Engineer: The target is the archaeal small ribosomal subunit protein eS6: MPLKLVISDPEKGVAIQYELDDEKSNTMIGSTIGDIVEGDAIGLPGYKLKITGGSDSSGFPMRRDVHGSGKRKVLMKGPPGFRPKRKGLKRRKTVRGREVDSNISQLNMRVEEKGSAPLEELIMKAA

The starting binder is a nanobody, numbered sequentially along its chain: QVQLVESGGGLVQPGRSLRLSCAASGYISSLGKAAWYRQAPGKQRELVASIPYSGGTKYADSVKGRFTISRDNGKNTVYLQMNSLKPEDTAVYYCNVRLGAYWGQGTQVTVSS

Predicted structure:
Amino acid sequence: MPLKLVISDPEKGVAIQYELDDEKSNTMIGSTIGDIVEGDAIGLPGYKLKITGGSDSSGFPMRRDVHGSGKRKVLMKGPPGFRPKRKGLKRRKTVRGREVDSNISQLNMRVEEKGSAPLEELIMKAA
Amino acid sequence: QVQLVESGGGLVQPGRSLRLSCAASGYISSLGKAAWYRQAPGKQRELVASIPYSGGTKYADSVKGRFTISRDNGKNTVYLQMNSLKPEDTAVYYCNVRLGAYWGQGTQVTVSS
Repeated sequence: MPLKLVISDPEKGVAIQYELDDEKSNTMIGSTIGDIVEGDAIGLPGYKLKITGGSDSSGFPMRRDVHGSGKRKVLMKGPPGFRPKRKGLKRRKTVRGREVDSNISQLNMRVEEKGSAPLEELIMKAA
Repeated sequence: QVQLVESGGGLVQPGRSLRLSCAASGYISSLGKAAWYRQAPGKQRELVASIPYSGGTKYADSVKGRFTISRDNGKNTVYLQMNSLKPEDTAVYYCNVRLGAYWGQGTQVTVSS
């Protein structure tokens, strides 16, 4: 399943989508929420990108406070993954760990350092 | 804090072998994609070998057949076996893990008669 990156640039206030091919998607496996990764291997030379979150192919959100890469039921008070209808309500919800694996379908990322070329240009060339 | 420490560099004669190691000094849950790079004086840093979490290893053409990258996830260590060393392999060798999230400080490899 190809991995979709949603890359936010806080200076522009916009996000752009970047769908990776299989090889580039495999490159992301094993990285975790909080990592600042180098974009060179995914066709974004000069960029540094922070992984801020993501979701698997079934829509279960990744949580930075859950170690590992698998699904896990955790007792939750709030988002991501649970929006309580009453104050103090908790539920056991299925979430994903903070580590990227092959079941992750989307990663949310933030630009930490810009390269010399615009993201839009680099993403179009990689298509 | 996690630090990567390279070791195994040194001065060797052409045709000899060295084995580089890159070990994490703290807790790290995964190495992710790991790689070895090298930088010779006056040149840009270049990829030597990479090993993804799963799938096939990749090598620069100049080292293919002579170098082998490997990993031991139980020890959080990445290795580079360098056989049949040539003077043009002289460089500082750097490792990284998790797609560049962590870098080592480098280890010097000098191949000279």

Where does it sit?

Analyst: All structures and binding effects here are computed, not measured. The site spans the target's helical E23, N26, T27, M28 and A41, strand residues D35 to E38, and loop residues I29 to T32 and E99. The nanobody meets it with all three CDR loops and framework residue W103. Each mutant is compared with the reference, the best design so far.

Engineer: Sort the binder swap L99->G into one of three bins: stronger binder, weaker binder, or no change.

Analyst: Predicted weaker, by a lot. In CDR3, L99 rests against the target's T27, M28 and V37 and makes a backbone-to-backbone hydrogen bond with E38. The mutant has no reliable docked position. Glycine probably leaves that greasy patch uncovered and makes the loop floppier.

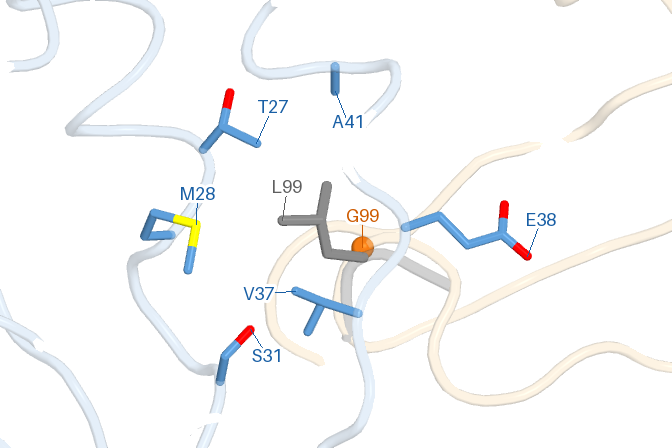
L99->G laid onto the reference pose near target T27, M28 and V37, with the old side chain gray, the new residue orange and target residues blue. Only one of the repeated predictions is pictured each time, with dashes for its possible hydrogen bonds; the description keeps to bonds found in a majority of the models.

Engineer: With G32->T + Y53->W + L99->N, is binding tightened or loosened?

Analyst: Greatly loosened, in the prediction. The binder's G32, in CDR1, only grazes target I29 and G30, while Y53, in CDR2, leans on I29. No dependable complex emerges after the swaps. Polar asparagine seems a poor match for leucine's nonpolar surroundings, but any of the three could be responsible.

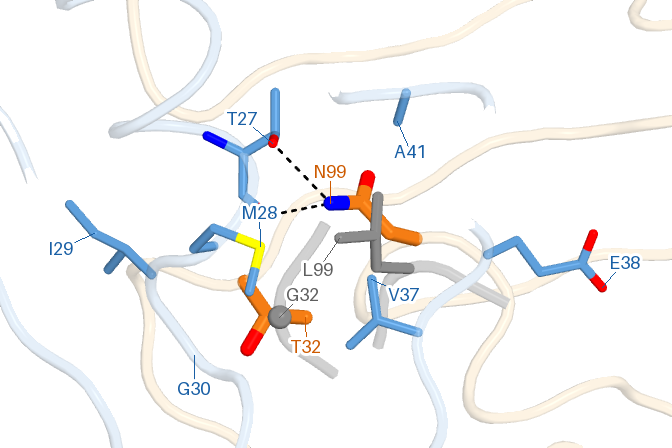
L99->N and G32->T beside target T27, M28, I29, G30 and V37.

Engineer: Should G100->N be considered a downgrade from the reference?

Analyst: Yes, a severe predicted downgrade. The binder's G100 hardly meets target I36 and E38, yet the mutant's placement becomes uncertain. Lost contacts don't explain that. Perhaps CDR3 needs glycine's small size or backbone freedom here.

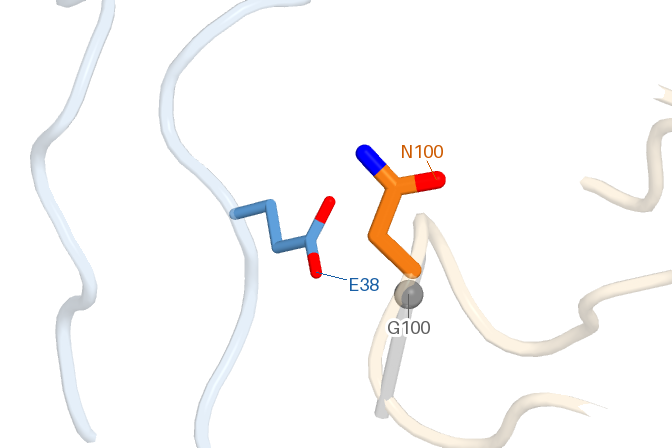
G100->N laid onto the reference pose beside target E38.

Engineer: G32->L + Y53->E + A101->Y: keep or toss, binding-wise?

Analyst: Toss; modelled binding worsens sharply, with no trustworthy pose. The swaps add bulk beside target I29 and G30, replace the ring on I29 with an acid, and enlarge the CDR3 alanine lying against target D35. Crowding or repulsion from this acidic site is plausible, though the effects can't be separated.

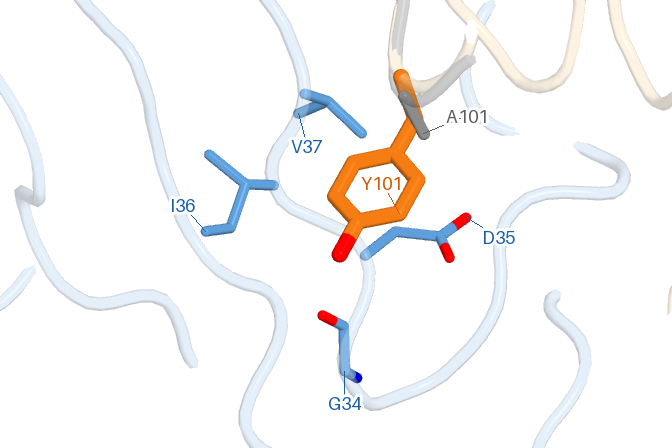
A101->Y laid onto the reference pose near target D35, I36 and V37.

Engineer: How would you characterise the impact of L99->Y on the bound state?

Analyst: It is predicted to be heavily destabilised, and no clear binding arrangement remains. Leucine's spot among target T27, M28 and V37 apparently accepts a long, rigid ring no better than it accepts glycine, which suggests a need for intermediate size.

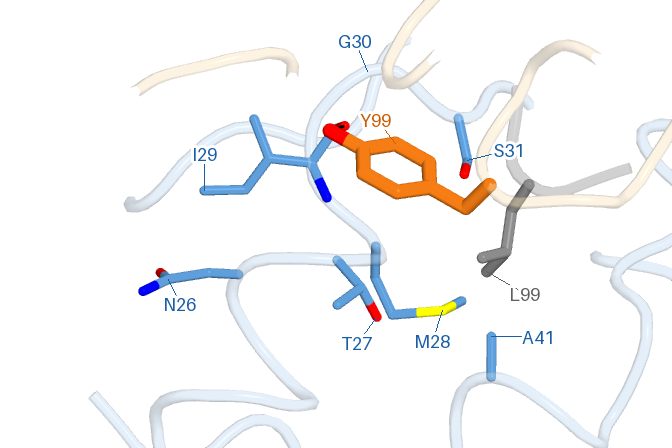
L99->Y with target T27, M28, S31 and A41.

Engineer: Which bin for S54->Y: stronger, weaker, or no change?

Analyst: Stronger, as computed. This CDR2 serine has a backbone hydrogen bond to target N26. Tyrosine retains it and also settles against I29, probably burying more of that hydrophobic side chain. This mutant becomes the reference.

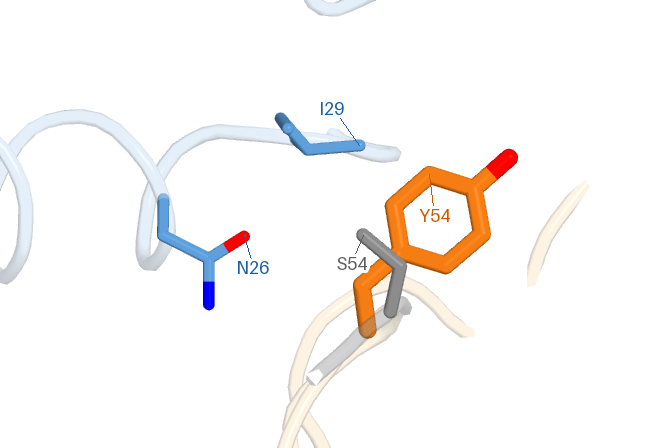
S54->Y next to target N26 and I29.

Engineer: Does S30->T tighten or loosen binding?

Analyst: Neither, going by the prediction. In CDR1, S30 touches target G30 and hydrogen-bonds to its backbone. Threonine keeps the touch and reaches target E99, but that bond goes, as do the binder R98's hydrogen bond and packing with target T32. The changes seem to even out, and the reference stays.

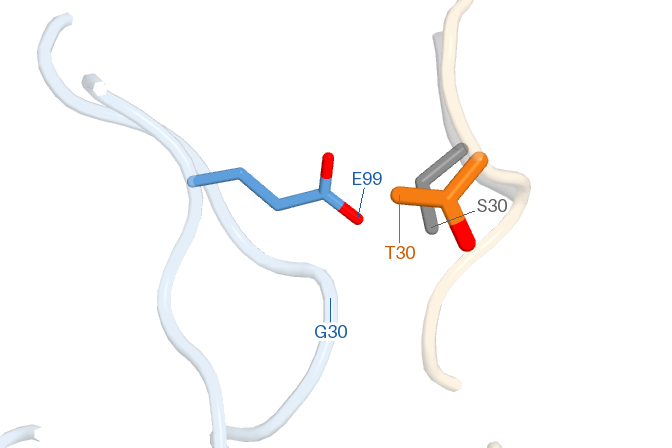
S30->T near target G30 and E99.

Engineer: Would R98->F count as a downgrade?

Analyst: Yes, a steep one in the model. The binder's R98, in CDR3, forms a salt bridge with target D35 and both touches and hydrogen-bonds to T32. Phenylalanine offers neither a charge nor a side-chain donor, which likely explains why the mutant finds no convincing fit.

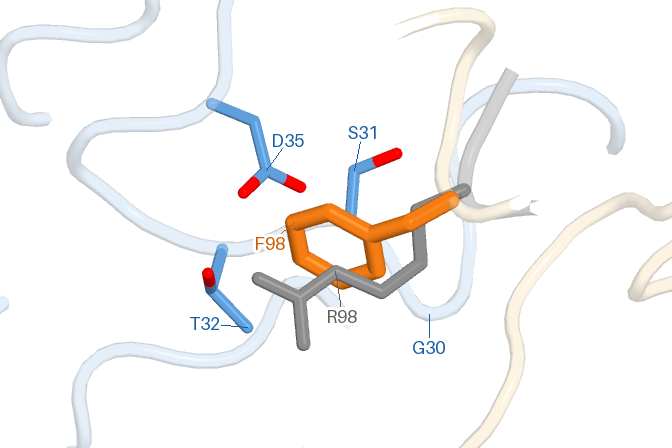
R98->F laid onto the reference pose near target T32 and D35.

Engineer: Keep or toss Y53->N?

Analyst: Toss; expected binding falls drastically and the docking becomes unreliable. The binder's Y53 lies against target I29. Short, polar asparagine presumably has too little reach and nonpolar surface to take over.

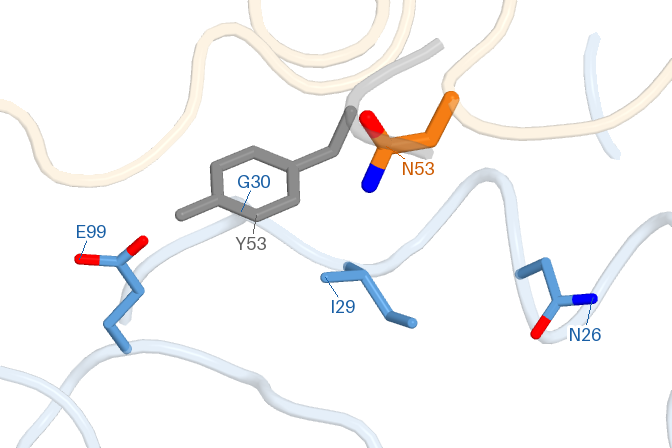
Y53->N with target N26, I29, G30 and E99.

Engineer: What does G32->H + L99->F + G100->W do to the bound state?

Analyst: It is strongly destabilised in the calculation, leaving no credible pose. Rings replace two glycines that just skim the target, plus the leucine on target T27, M28 and V37. Overcrowding is a reasonable guess. Other single swaps at binder positions 99 and 100 also fare badly, but the blame here can't be divided.

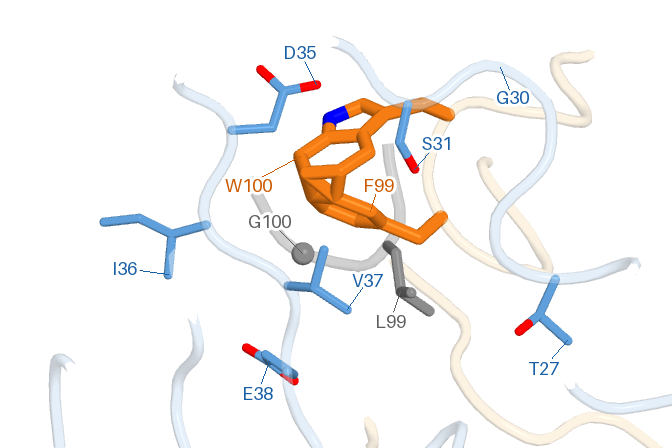
L99->F and G100->W near target T27, I36, V37 and E38.

Engineer: Is K33->Y a stronger binder, a weaker one, or no change?

Analyst: A stronger predicted binder. In CDR1, K33 sits against target T27. Tyrosine holds that contact and extends to A41, though the binder's S30 loses its hydrogen bond to the target's G30 backbone. The broader nonpolar coverage may outweigh that loss. This is the new reference, carrying Y33 and Y54.

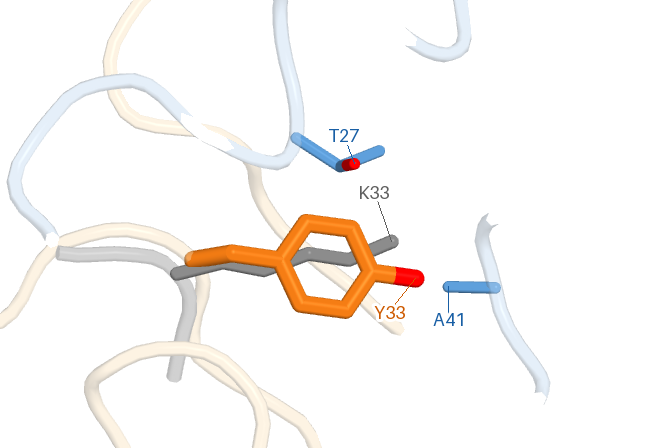
K33->Y beside target T27 and A41.

Engineer: Tighter or looser with S29->A + S30->V + L99->I?

Analyst: Looser, by the look of the prediction. Isoleucine preserves leucine's contacts. Valine adds target E99 to the existing touch on target G30, and binder position 29 stays peripheral. Elsewhere, the binder's Y33 leaves A41 and its R98 lets go of T32. Those losses may matter, but can't be traced to one swap.

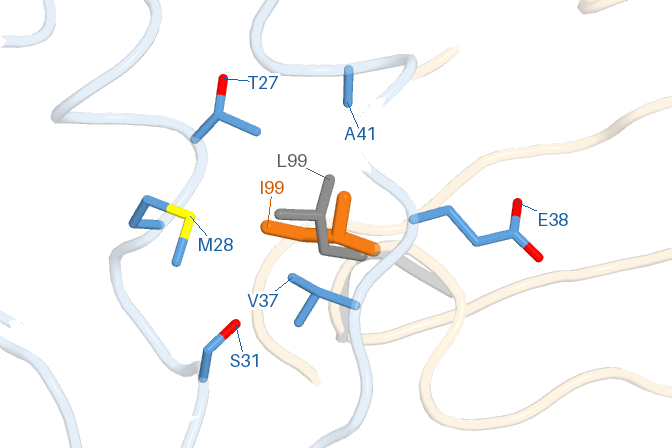
L99->I among target T27, M28, V37 and E38.

Engineer: Is Y33->K + Y54->S + L99->A a downgrade?

Analyst: Yes, a large computed downgrade. Undoing both tyrosines gives up their contacts with target A41 and I29. Alanine keeps the backbone bond to E38 and still touches V37, but falls short of T27 and M28. The thinner packing at all three positions probably adds up.

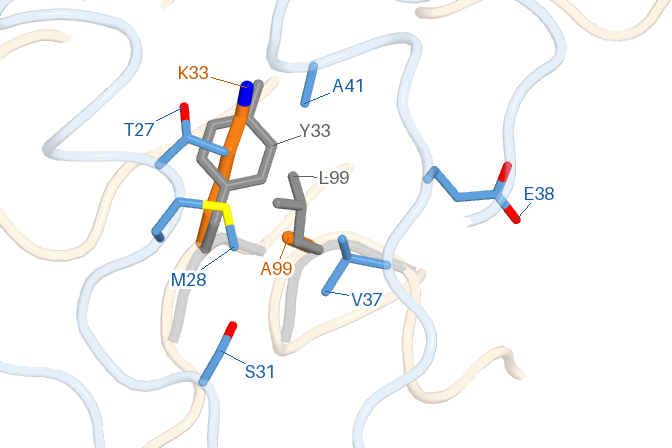
L99->A and Y33->K near target T27, M28, V37 and A41.

Engineer: And S29->V, keep or toss?

Analyst: Toss; binding is predicted to worsen greatly. The binder's S29, in CDR1, merely brushes target T32 and E99, and valine brushes the target's R98 and E99. The binder's own R98 stops packing against T32. Such small contact changes don't account for so large a drop.

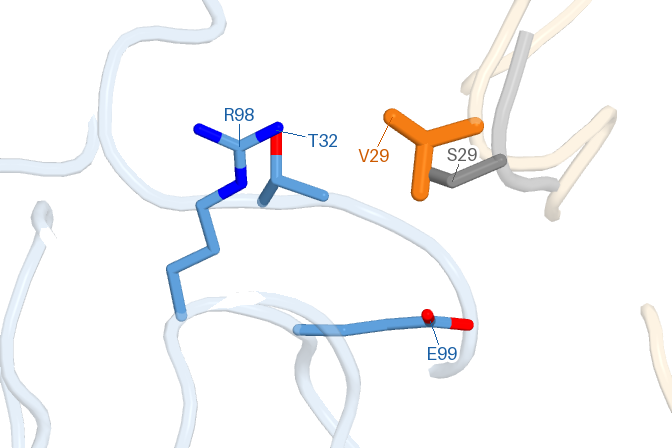
S29->V near the target's T32, R98 and E99.

Engineer: How does S30->G + Y53->K + L99->V affect the bound state?

Analyst: It is stabilised, according to the model. The binder's K53 still lies against target I29 and adds a salt bridge to target E99. Valine gives up M28 but keeps T27, V37 and the backbone bond to E38. The new glycine has no lasting target contact, and the binder's R98 loses its packing on T32.

Lysine's long carbon stem and charged tip suit a hydrophobic residue with an acid nearby, so the salt bridge is an appealing explanation, though no mutant isolates it. All three swaps enter the reference.

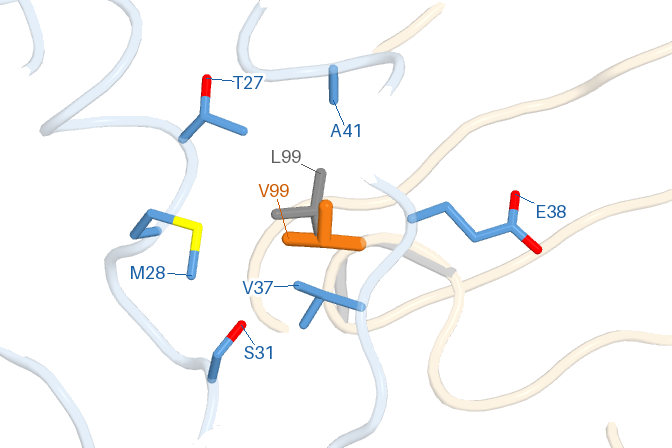
L99->V with target T27, M28, V37 and E38.

Engineer: Which bin does Y33->K fall into on this reference?

Analyst: No appreciable predicted change. Here the binder's Y33 contacts only target T27, without A41. Lysine also touches T27 and adds a hydrogen bond to it, while the binder's K58 gains packing against target E23. Tyrosine's earlier advantage seems to depend on its surroundings. The reference keeps Y33.

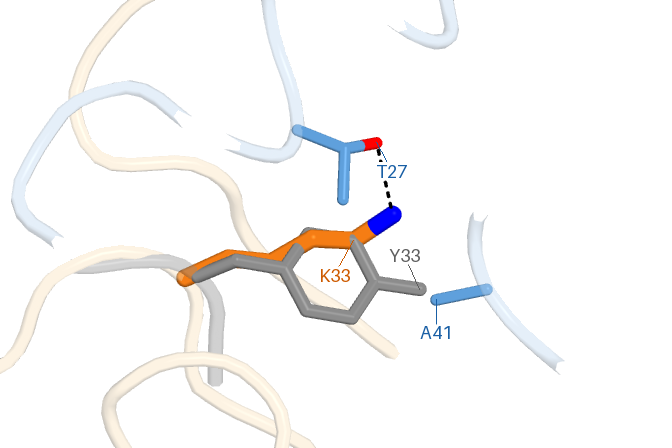
Y33->K beside target T27 and A41.

Engineer: With A101->Y, is binding tightened or loosened?

Analyst: Loosened, as modelled, so alanine stays. The binder's A101 touches target D35; tyrosine touches both D35 and I36, and the binder's K58 again gains packing on E23. The added contacts don't explain the decline. Possibly the ring is awkward to accommodate beside the strand.

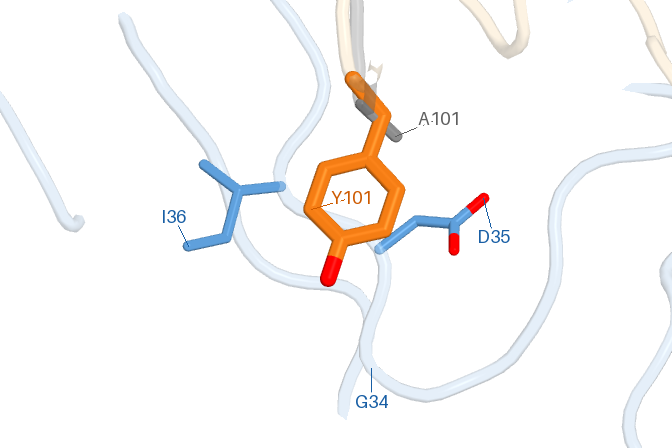
A101->Y near target G34, D35 and I36.

Engineer: Which design comes out best overall?

Analyst: The one carrying S30->G + K33->Y + Y53->K + S54->Y + L99->V. It is predicted to bind far better than the start, with a confidently modelled interface.

Its sequence is: QVQLVESGGGLVQPGRSLRLSCAASGYISGLGYAAWYRQAPGKQRELVASIPKYGGTKYADSVKGRFTISRDNGKNTVYLQMNSLKPEDTAVYYCNVRVGAYWGQGTQVTVSS

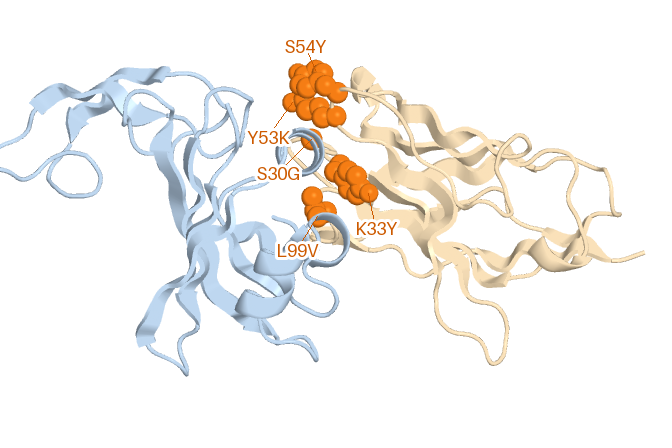
The whole final complex, with the target pale blue, the binder pale orange and side chains that differ from the start as orange spheres.

Engineer: So what does this target want from a binder?

Analyst: The predictions favor a compact CDR3 against the target's strand. That means arginine at binder position 98 for target D35 and T32, and a medium aliphatic side chain, leucine or valine, at 99 for T27 and V37, with its backbone bonded to E38. Glycine at 100 and alanine at 101 beat the larger residues tried.

In CDR2, they favor covering target I29 with tyrosine at 54 and a long side chain at 53, where lysine also reaches target E99. Binder position 33 can meet T27 with tyrosine or lysine, depending on context. The binder's K58 pairs with target E23 and its W103 hydrogen-bonds to E38, though neither is varied.

On the binder, the predictions argue against glycine or tyrosine at 99, phenylalanine at 98, asparagine at 53 or 100, tyrosine at 101 and valine at 29. Larger residues at 32 appear only in poorly faring combinations, so that position remains unresolved.